User: The target is the uncharacterized protein R02472 from Rhizobium meliloti: MRAAAPALSLLLCCTAPANAQQPEPDCRKAVSQMDLNICADQDYRAADAELNKTYRLVVAAMQATDKELGDIDAAYAGALEALKKAQRAWIGYRDGQCELAGFEARGGSMEPMLVSGCLAELTRKRTAELKELMESAEN

The starting design is an antibody Fv: VH: EVTLKESGPALVKPTQTLTLTCTFSGFPPPSPFDEDGWIRQPPGKALEWLANIEESDTKYYNPSLKNRLTISKDTSKNQVVLTMTNMDPVDTATYYCARSHESSIYVWGQGTMVTVSS VL: DIQMTQSPSSLSASVGDRVTITCLASEDISNYLAWYQQKPGKAPKLLIYAAKSLQSGVPSRFSGSGSGTDYTLTISSLQPEDFATYYCQQNYSSSWTFGGGTKVEIK

A model of the two together, with the target as the first chain:
């Protein structure tokens, strides 16, 4: 479930709908492992949002490339398909690599932080690669 | 809680055009890796993929049915529409709409049975 | 078009048995394979994605293995609720194809 309805199930003890939701930590000041895990996940989510924004721009550029080339010869189109294939492979690499990065703290409370930190780093590197690809395609 | 609901006719005569609508409810903001699509299953038989549509409006069709299928979406209504022309009794099946993330179908509609007969 | 050959087409097993189901792809699909469970009268449900990754909420007795063209779904200890039809699906290409299905029946 990627987004939950606000209805709470834990019931009797503080179930008023999100009445005193635990506030997100101030990540400039986070020191507990739980807060550090939350903050690393937030950092990954921010990196992922920037990747998705960049990827949409590259998709549009590859659609334009395929239209231009396909107007010459239908067999020349294929840039969007190649981009999709590359991105799917990169997701598999990211997930495996970052699972491995978490093994330094396997079974401990730090493990989620290490995984999320790796995800954020690799995601930012991929965004930079896609920006370079889009810049080259514009030339 | 996310849901998909198929709507359309239960009975279609041979040669007619089938139009099915899938309405999506409760989904979070879209990812560029989400696709919406249609799968059918004749009674007692295997699943057969029909068509997908991406956020970018890129469309993919089963090659054996490509000339009969059209997929489109109306984002203002949260709907995806499948049109299949020249229906034949062999097209009798349960039709499912589905949403995939990174090409894996993580949620299916309940399915709608479409019978093609005179 | 990538063909998926799923075997066996049916099998009978007892509660507690280890069950394996195979799918062969007509070309290398690089782990872009999903497994679905379908009970009679119901929509399919995702079990495994990316050949080996367990979908959230799916019991750990289900596992996926394989690479290249050869993939396997294993149920380590069959439970009464596991009697269903199972389908593999390649999503490597933009033209998705399903295997023919494997019906798992109680012995």
């Amino acid at each position: 479930m990627r987004a939950a309805a606000p209805a709470l199930s834990l019931l009797l003890c503080c179930t008023a709908p999100a009445n005193a939701q635990q506030p997100e930590p101030d990540c400039r000041k986070a020191v507990s492992q739980m807060d550090l895990n939350i903050c690393a996940d937030q950092d990954y989510r921010a990196a992922d949002a920037e990747l998705n924004k960049t990827y949409r721009l590259v998709v549009a550029a590859m659609q334009a490339t395929d239209k231009e080339l396909g107007d010459i010869d239908a067999a020349y189109a294929g840039a969007l398909e190649a981009l999709k294939k590359a991105q799917r492979a990169w997701i598999g690499y990211r997930d495996g690599q970052c699972e491995l990065a978490g093994f330094e703290a396997r079974g401990g409370s730090m493990e989620p932080m290490l995984v999320s930190g790796c995800l954020a780093e690799l995601t930012r590197k991929r965004t930079a690669e896609l920006k370079e690809l889009m810049e080259s395609a514009e030339n | 809680e996310v849901t998909l609901k198929e709507s359309g006719p239960a009975l279609v005569k041979p040669t007619q055009t089938l139009t099915l609508t899938c309405t999506f409810s409760g989904f979070p903001p879209p990812s560029p890796f989400d696709e919406d699509g249609w799968i059918r299953q004749p009674p007692g038989k295997a699943l057969e993929w029909l068509a997908n549509i991406e956020e970018s409006d890129t469309k993919y069709y089963n090659p054996s049915l490509k000339n009969r299928l059209t997929i489109s979406k109306d984002t203002s209504k949260n709907q995806v529409v499948l049109t299949m022309t020249n229906m034949d009794p062999v097209d009798t099946a349960t039709y499912y709409c589905a949403r995939s993330h990174e090409s894996s179908i993580y949620v299916w509609g309940q399915g709608t049975m479409v019978t093609v007969s005179s | 078009d990538i063909q998926m050959t799923q075997s066996p087409s049916s099998l009978s097993a007892s509660v507690g048995d280890r069950v394996t189901i195979t799918c062969l792809a007509s070309e290398d699909i690089s782990n872009y394979l999903a497994w679905y469970q379908q009970k009679p009268g119901k929509a399919p449900k995702l079990l495994i994605y990316a050949a080996k990754s367990l979908q959230s909420g799916v019991p750990s007795r289900f596992s996926g293995s394989g690479s290249g063209t050869d993939y396997t779904l294993t149920i380590s200890s069959l439970q009464p609720e596991d009697f269903a039809t199972y389908y593999c699906q390649q999503n490597y290409s933009s033209s998705w194809t399903f295997g023919g299905g494997t019906k798992v029946e109680i012995k």

How does it sit on the target?

Expert: All structures and outcomes here are computed, not measured in experiments. Numbering is sequential along each chain, with HC and LC marking the binder's heavy and light chains.

The Fv lies against a helical surface. In CDR-H1, HC Pro32 rests on target Asn52, Tyr55 and Arg56, and HC Phe33 on target Tyr55, Gln87 and Ile91. In CDR-H2, HC Glu54 and Glu55 form salt bridges with target Lys84 and Arg56 respectively, while HC Ser56 and Thr58 hydrogen-bond to target Gln63. HC Glu102 in CDR-H3 meets target Ile91, and LC Tyr32, Asn91 and Tyr92 gather around target Arg88.

User: What do HC P30S and LC Y92D do together?

Expert: Predicted binding is about the same, so neither is kept. HC Ser30 retains proline's backbone hydrogen bond to target Arg56. LC Asp92 trades a backbone bond to target Arg88 for a salt bridge with target Arg2 as the pose shifts, and these changes may cancel.

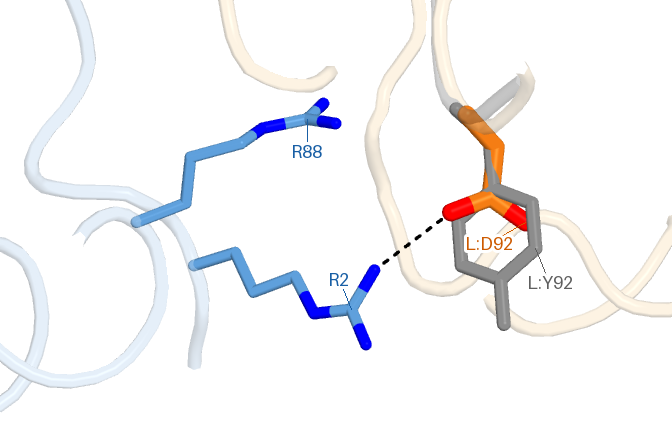
LC Y92D, with the old side chain in gray, the new one in orange, and target Arg2 and Arg88 in blue. These views use one predicted model apiece and draw its polar contacts as dashes; the discussion ignores those that don't recur across predictions.

User: What about HC S56F?

Expert: This design is a far poorer predicted binder than the start. HC Ser56 bonds through its backbone to target Gln63, but with phenylalanine the Fv cannot be placed reliably. The ring may be hard to accommodate in this sequence context.

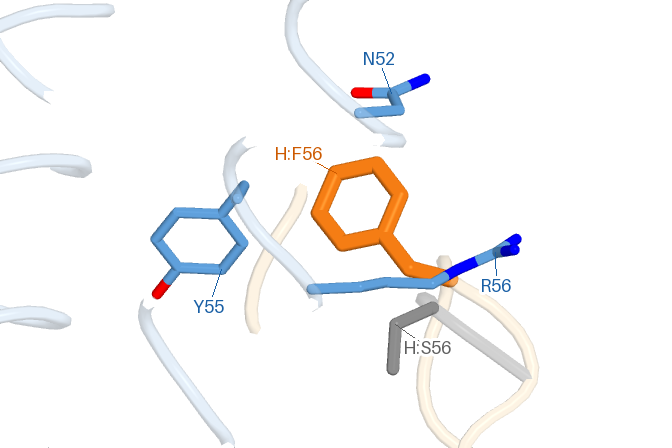
HC S56F with target Asn52, Tyr55 and Arg56.

User: And HC P28W?

Expert: It underperforms the start by a wide margin in silico. HC Pro28 has no consistent target contact and the mutant's pose is uncertain, so contacts do not explain the loss.

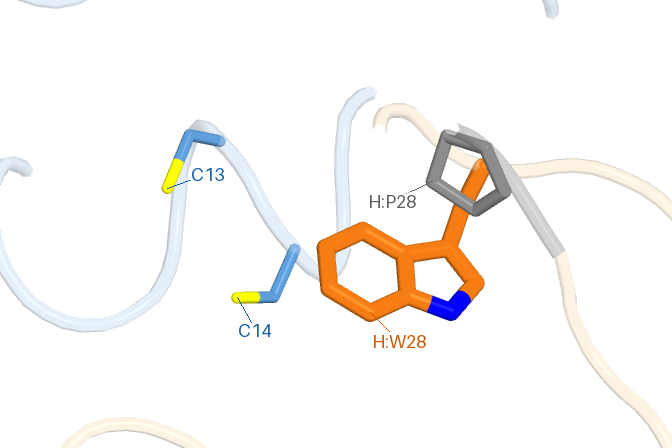
HC P28W with target Cys13 and Cys14.

User: How does HC F33K fare?

Expert: It is predicted to weaken binding. The phenylalanine lies against target Tyr55, Gln87 and Ile91, whereas the lysine design has no dependable pose. A flexible, charged chain is probably a poor substitute for a ring on this partly nonpolar patch.

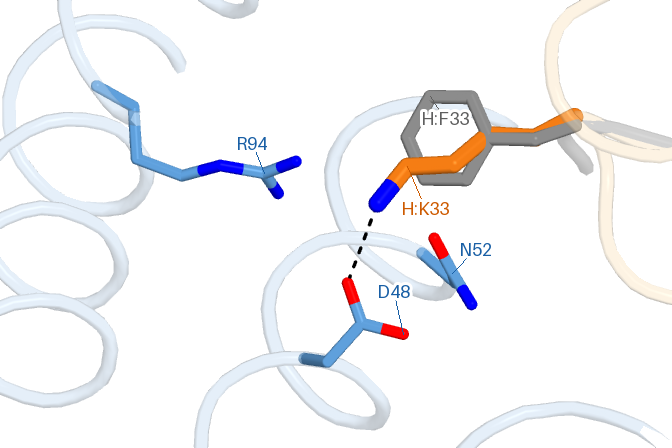
HC F33K with target Asp48, Asn52 and Arg94.

User: What happens with HC S103T?

Expert: It performs much like the start in silico and is not kept. The serine grazes target Arg88, and threonine only brushes target Ala4 and Ile91, suggesting a peripheral position. In the shifted pose, HC Glu35 gains a salt bridge to target Arg88, while HC Phe33 loses contact with target Ile91.

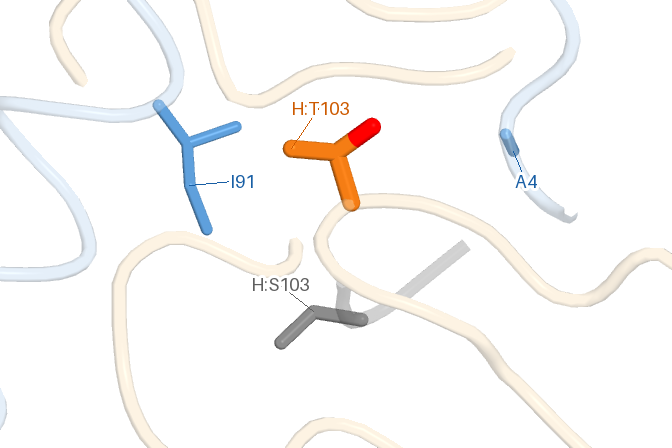
HC S103T with target Ala4 and Ile91.

User: And LC N91D, in CDR-L3?

Expert: The mutation is predicted to weaken binding sharply. LC Asn91 holds target Arg88 through both backbone and side-chain hydrogen bonds. Aspartate might seem a natural partner for arginine, yet no reliable pose emerges. The neutral amide, which can donate as well as accept hydrogen bonds, may matter here.

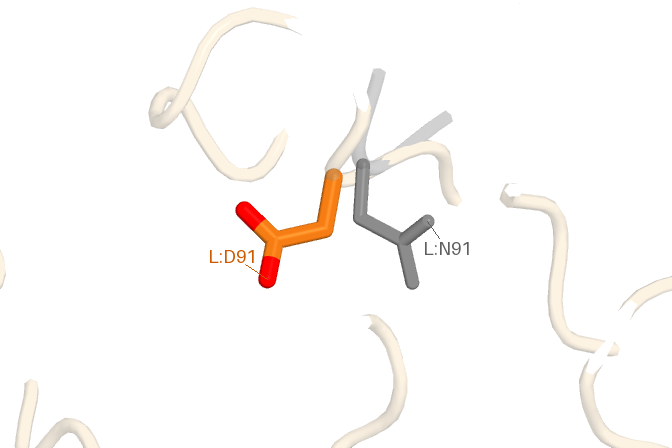
LC N91D, with no target residue near enough to be drawn.

User: What about HC P30Y with LC N91W?

Expert: The pair gives a much poorer predicted binder. The original residues hydrogen-bond to target Arg56 and Arg88 respectively, and the mutant's placement is unresolved. Tryptophan removes the amide that engages the arginine, but either large ring could be responsible.

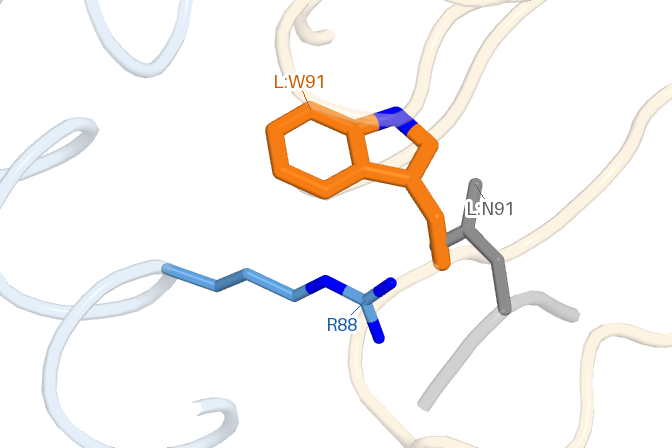
LC N91W with target Arg88.

User: And HC P28S with LC Y32F?

Expert: Predicted binding hardly changes, and neither is carried forward. HC position 28 still lacks a stable contact. LC Phe32 lies against target Arg88 as the tyrosine does, suggesting that this contact depends on the ring more than the hydroxyl.

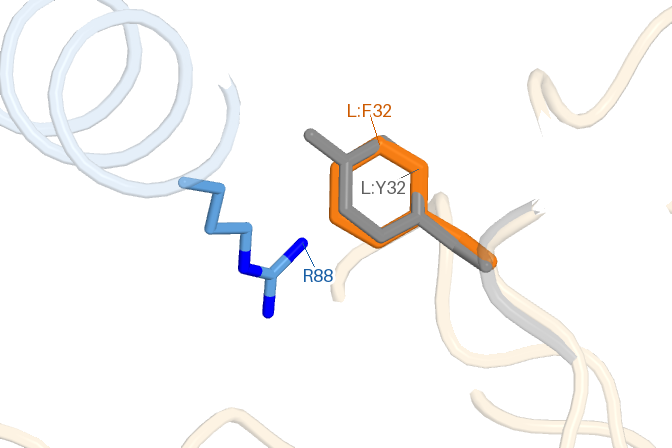
LC Y32F with target Arg88.

User: What if HC P28S comes with HC S56W?

Expert: That design greatly underperforms in silico, leaving the start as the best design so far. The pose is too uncertain to show whether the bond from HC position 56 to target Gln63 survives. Since HC Ser28 is tolerated in the previous design, the tryptophan is the likelier cause.

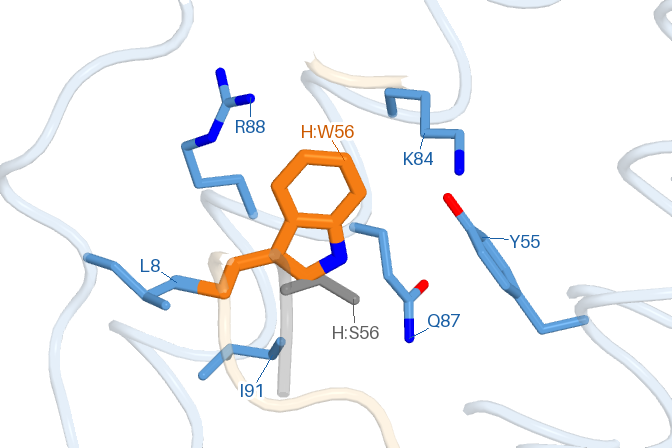
HC S56W with target residues including Tyr55, Lys84, Gln87 and Arg88.

User: What does HC F33Y do?

Expert: It is predicted to strengthen binding greatly, making this the best design so far. The ring keeps its packing against target Tyr55, Gln87 and Ile91 and adds a hydrogen bond to Gln87. Tyrosine seems to suit a patch offering both nonpolar surface and a polar partner for its hydroxyl. As the pose adjusts, HC Tyr60 also packs against and bonds to target Glu81, while LC Tyr92 releases target Arg88.

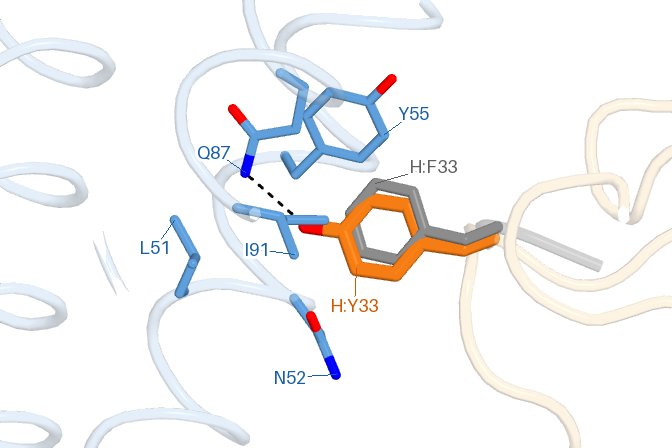
HC F33Y with target Leu51, Asn52, Tyr55, Gln87 and Ile91.

User: On that background, what about HC E54D with HC S56F?

Expert: The result is a better predicted binder, and both mutations are kept. The shorter HC Asp54 preserves the salt bridge to target Lys84. HC Phe56 retains the backbone bond to target Gln63, giving up serine's side-chain bond to spread across target Tyr55, Arg56 and Val59. HC Thr58 switches its hydrogen bond from target Gln63 to Lys84, and HC Tyr33 gains one to target Asn52.

HC S56F alone does badly in the starting design, so its effect appears to depend on HC Tyr33, Asp54 or both.

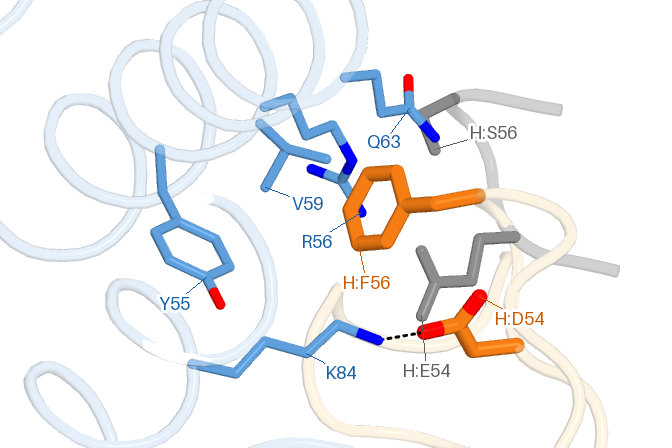
HC S56F and E54D with target Tyr55, Arg56, Val59, Gln63 and Lys84.

User: How do HC H101M and LC Q55T compare with that?

Expert: They roughly match it in silico and are not retained. HC Met101 settles against target Leu8, which histidine only skims, and LC Thr55 comes just within reach of target Ser9. These contacts near the target's N-terminus seem to add little.

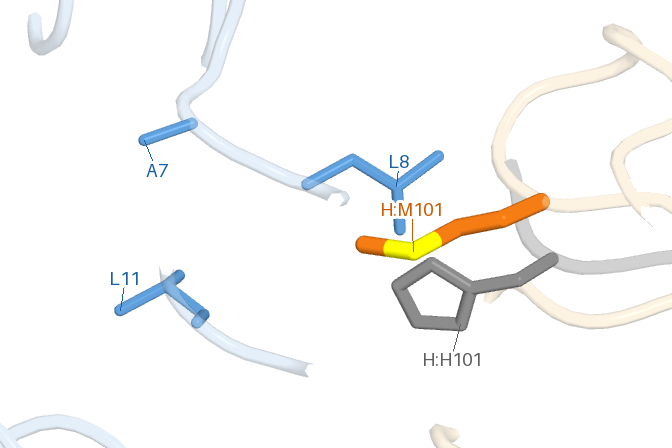
HC H101M with target Ala7, Leu8 and Leu11.

User: And HC P29W?

Expert: Predicted binding is essentially unchanged, so proline stays. It has no persistent contact, and even tryptophan only grazes target Arg56. The pose gains some packing elsewhere but loses hydrogen bonds to target Asn52, Glu81 and Lys84, perhaps an even trade.

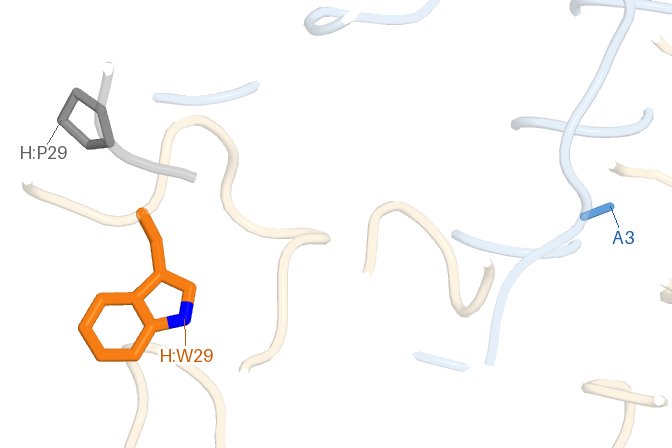
HC P29W with target Ala3.

User: What does LC N91H do?

Expert: It underperforms the best design so far in silico. Histidine keeps the backbone bond to target Arg88 but loses the side-chain bond, and HC Tyr60 loses contacts with target Glu81 and Lys84. Together with the aspartate and tryptophan designs, this suggests a specific fit for asparagine.

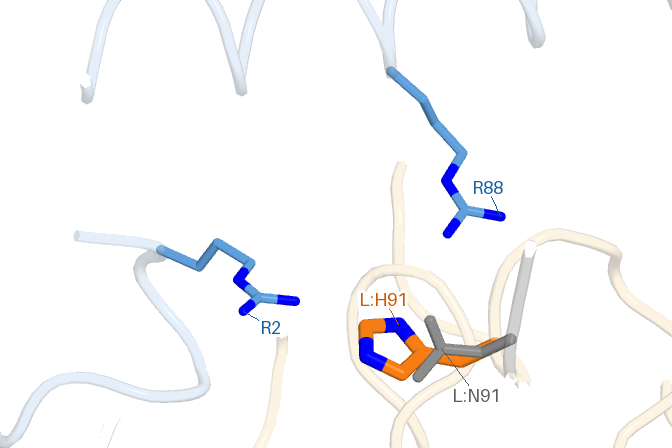
LC N91H with target Arg2 and Arg88.

User: What about HC T58H with LC Y32H?

Expert: This is a poorer predicted binder, so both are dropped. HC His58 exchanges threonine's bond to target Lys84 for one to Glu81 and packing against Leu80. LC His32 still lies on target Arg88 and adds a hydrogen bond to it. The contacts do not explain the loss, and neither mutation can be singled out.

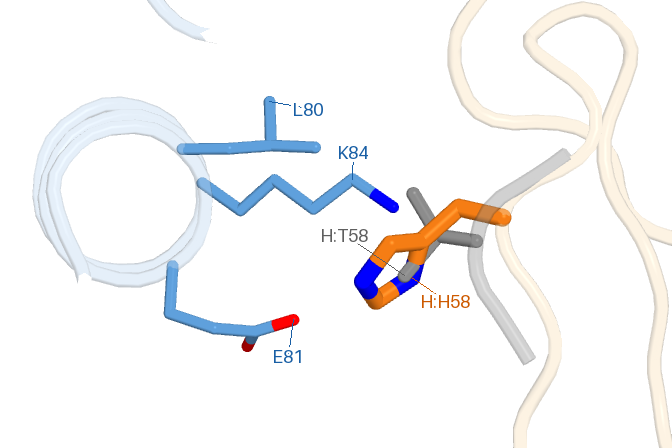
HC T58H with target Leu80, Glu81 and Lys84.

User: And HC E102L?

Expert: It slightly outperforms the best design so far in silico and takes its place. Like glutamate, leucine leans on target Ile91, and its backbone now bonds to target Arg88. A nonpolar side chain is plausibly a better neighbor for isoleucine than a charged one.

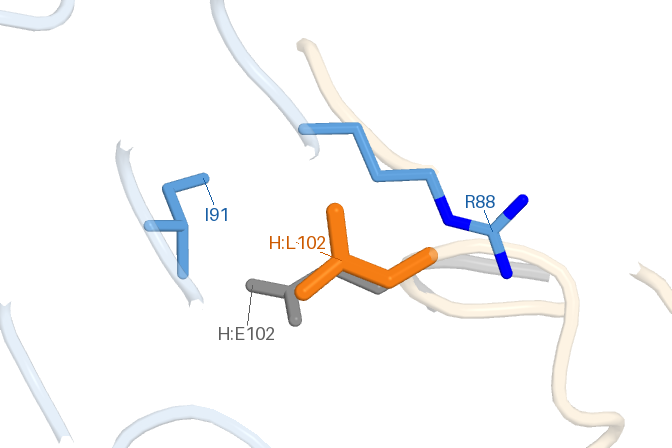
HC E102L with target Arg88 and Ile91.

User: What happens with HC L102Y?

Expert: It is predicted to weaken binding, so leucine stays. Tyrosine keeps leucine's contacts and adds packing against target Arg88, but the pose shifts and HC Tyr33 loses touch with target Ile91. The larger ring may disturb the fit around that shared residue.

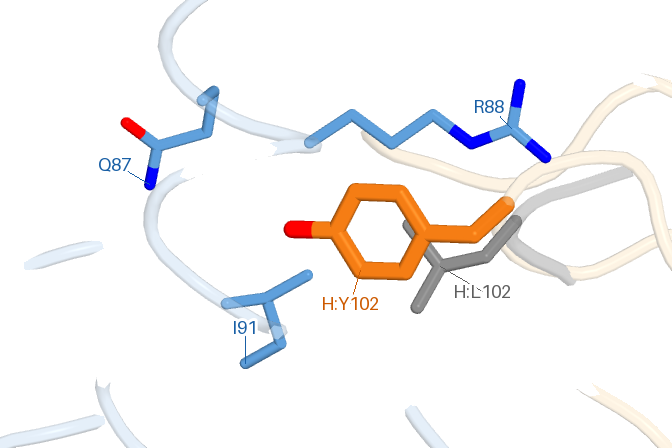
HC L102Y with target Gln87, Arg88 and Ile91.

User: Which design is best overall?

Expert: The one carrying HC F33Y, E54D, S56F and E102L, a far better predicted binder than the start, with a confidently modelled interface: VH: EVTLKESGPALVKPTQTLTLTCTFSGFPPPSPYDEDGWIRQPPGKALEWLANIDEFDTKYYNPSLKNRLTISKDTSKNQVVLTMTNMDPVDTATYYCARSHLSSIYVWGQGTMVTVSS VL: DIQMTQSPSSLSASVGDRVTITCLASEDISNYLAWYQQKPGKAPKLLIYAAKSLQSGVPSRFSGSGSGTDYTLTISSLQPEDFATYYCQQNYSSSWTFGGGTKVEIK

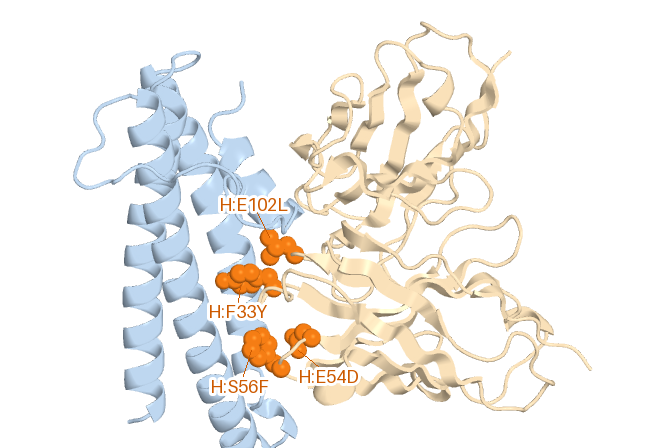
The whole final complex, with the target pale blue, the binder pale orange and the side chains that differ from the start as orange spheres.

User: What does this target want from a binder?

Expert: The predictions favor aromatic packing around target Tyr55, supported by polar contacts. The clearest preference is tyrosine at HC 33, beside HC Pro32, covering target Tyr55 and Ile91 while bonding to Asn52 and Gln87. Phenylalanine at HC 56 extends the packing to target Val59, but is favored only alongside HC Tyr33 and Asp54.

The favored design meets target Lys84 and Arg56 with acids at HC 54 and 55, while HC Thr58 and Tyr60 add hydrogen bonds around target Lys84 and Glu81. Target Arg88 is best served by asparagine at LC 91 and a tyrosine, or perhaps phenylalanine, at LC 32. Leucine has a slight edge at HC 102.

The predictions argue against lysine at HC 33, tryptophan at HC 28 and probably HC 56, tyrosine at HC 102, and replacing LC Asn91, even with an acid. Extra contacts near the target's N-terminus come with no clear predicted gain.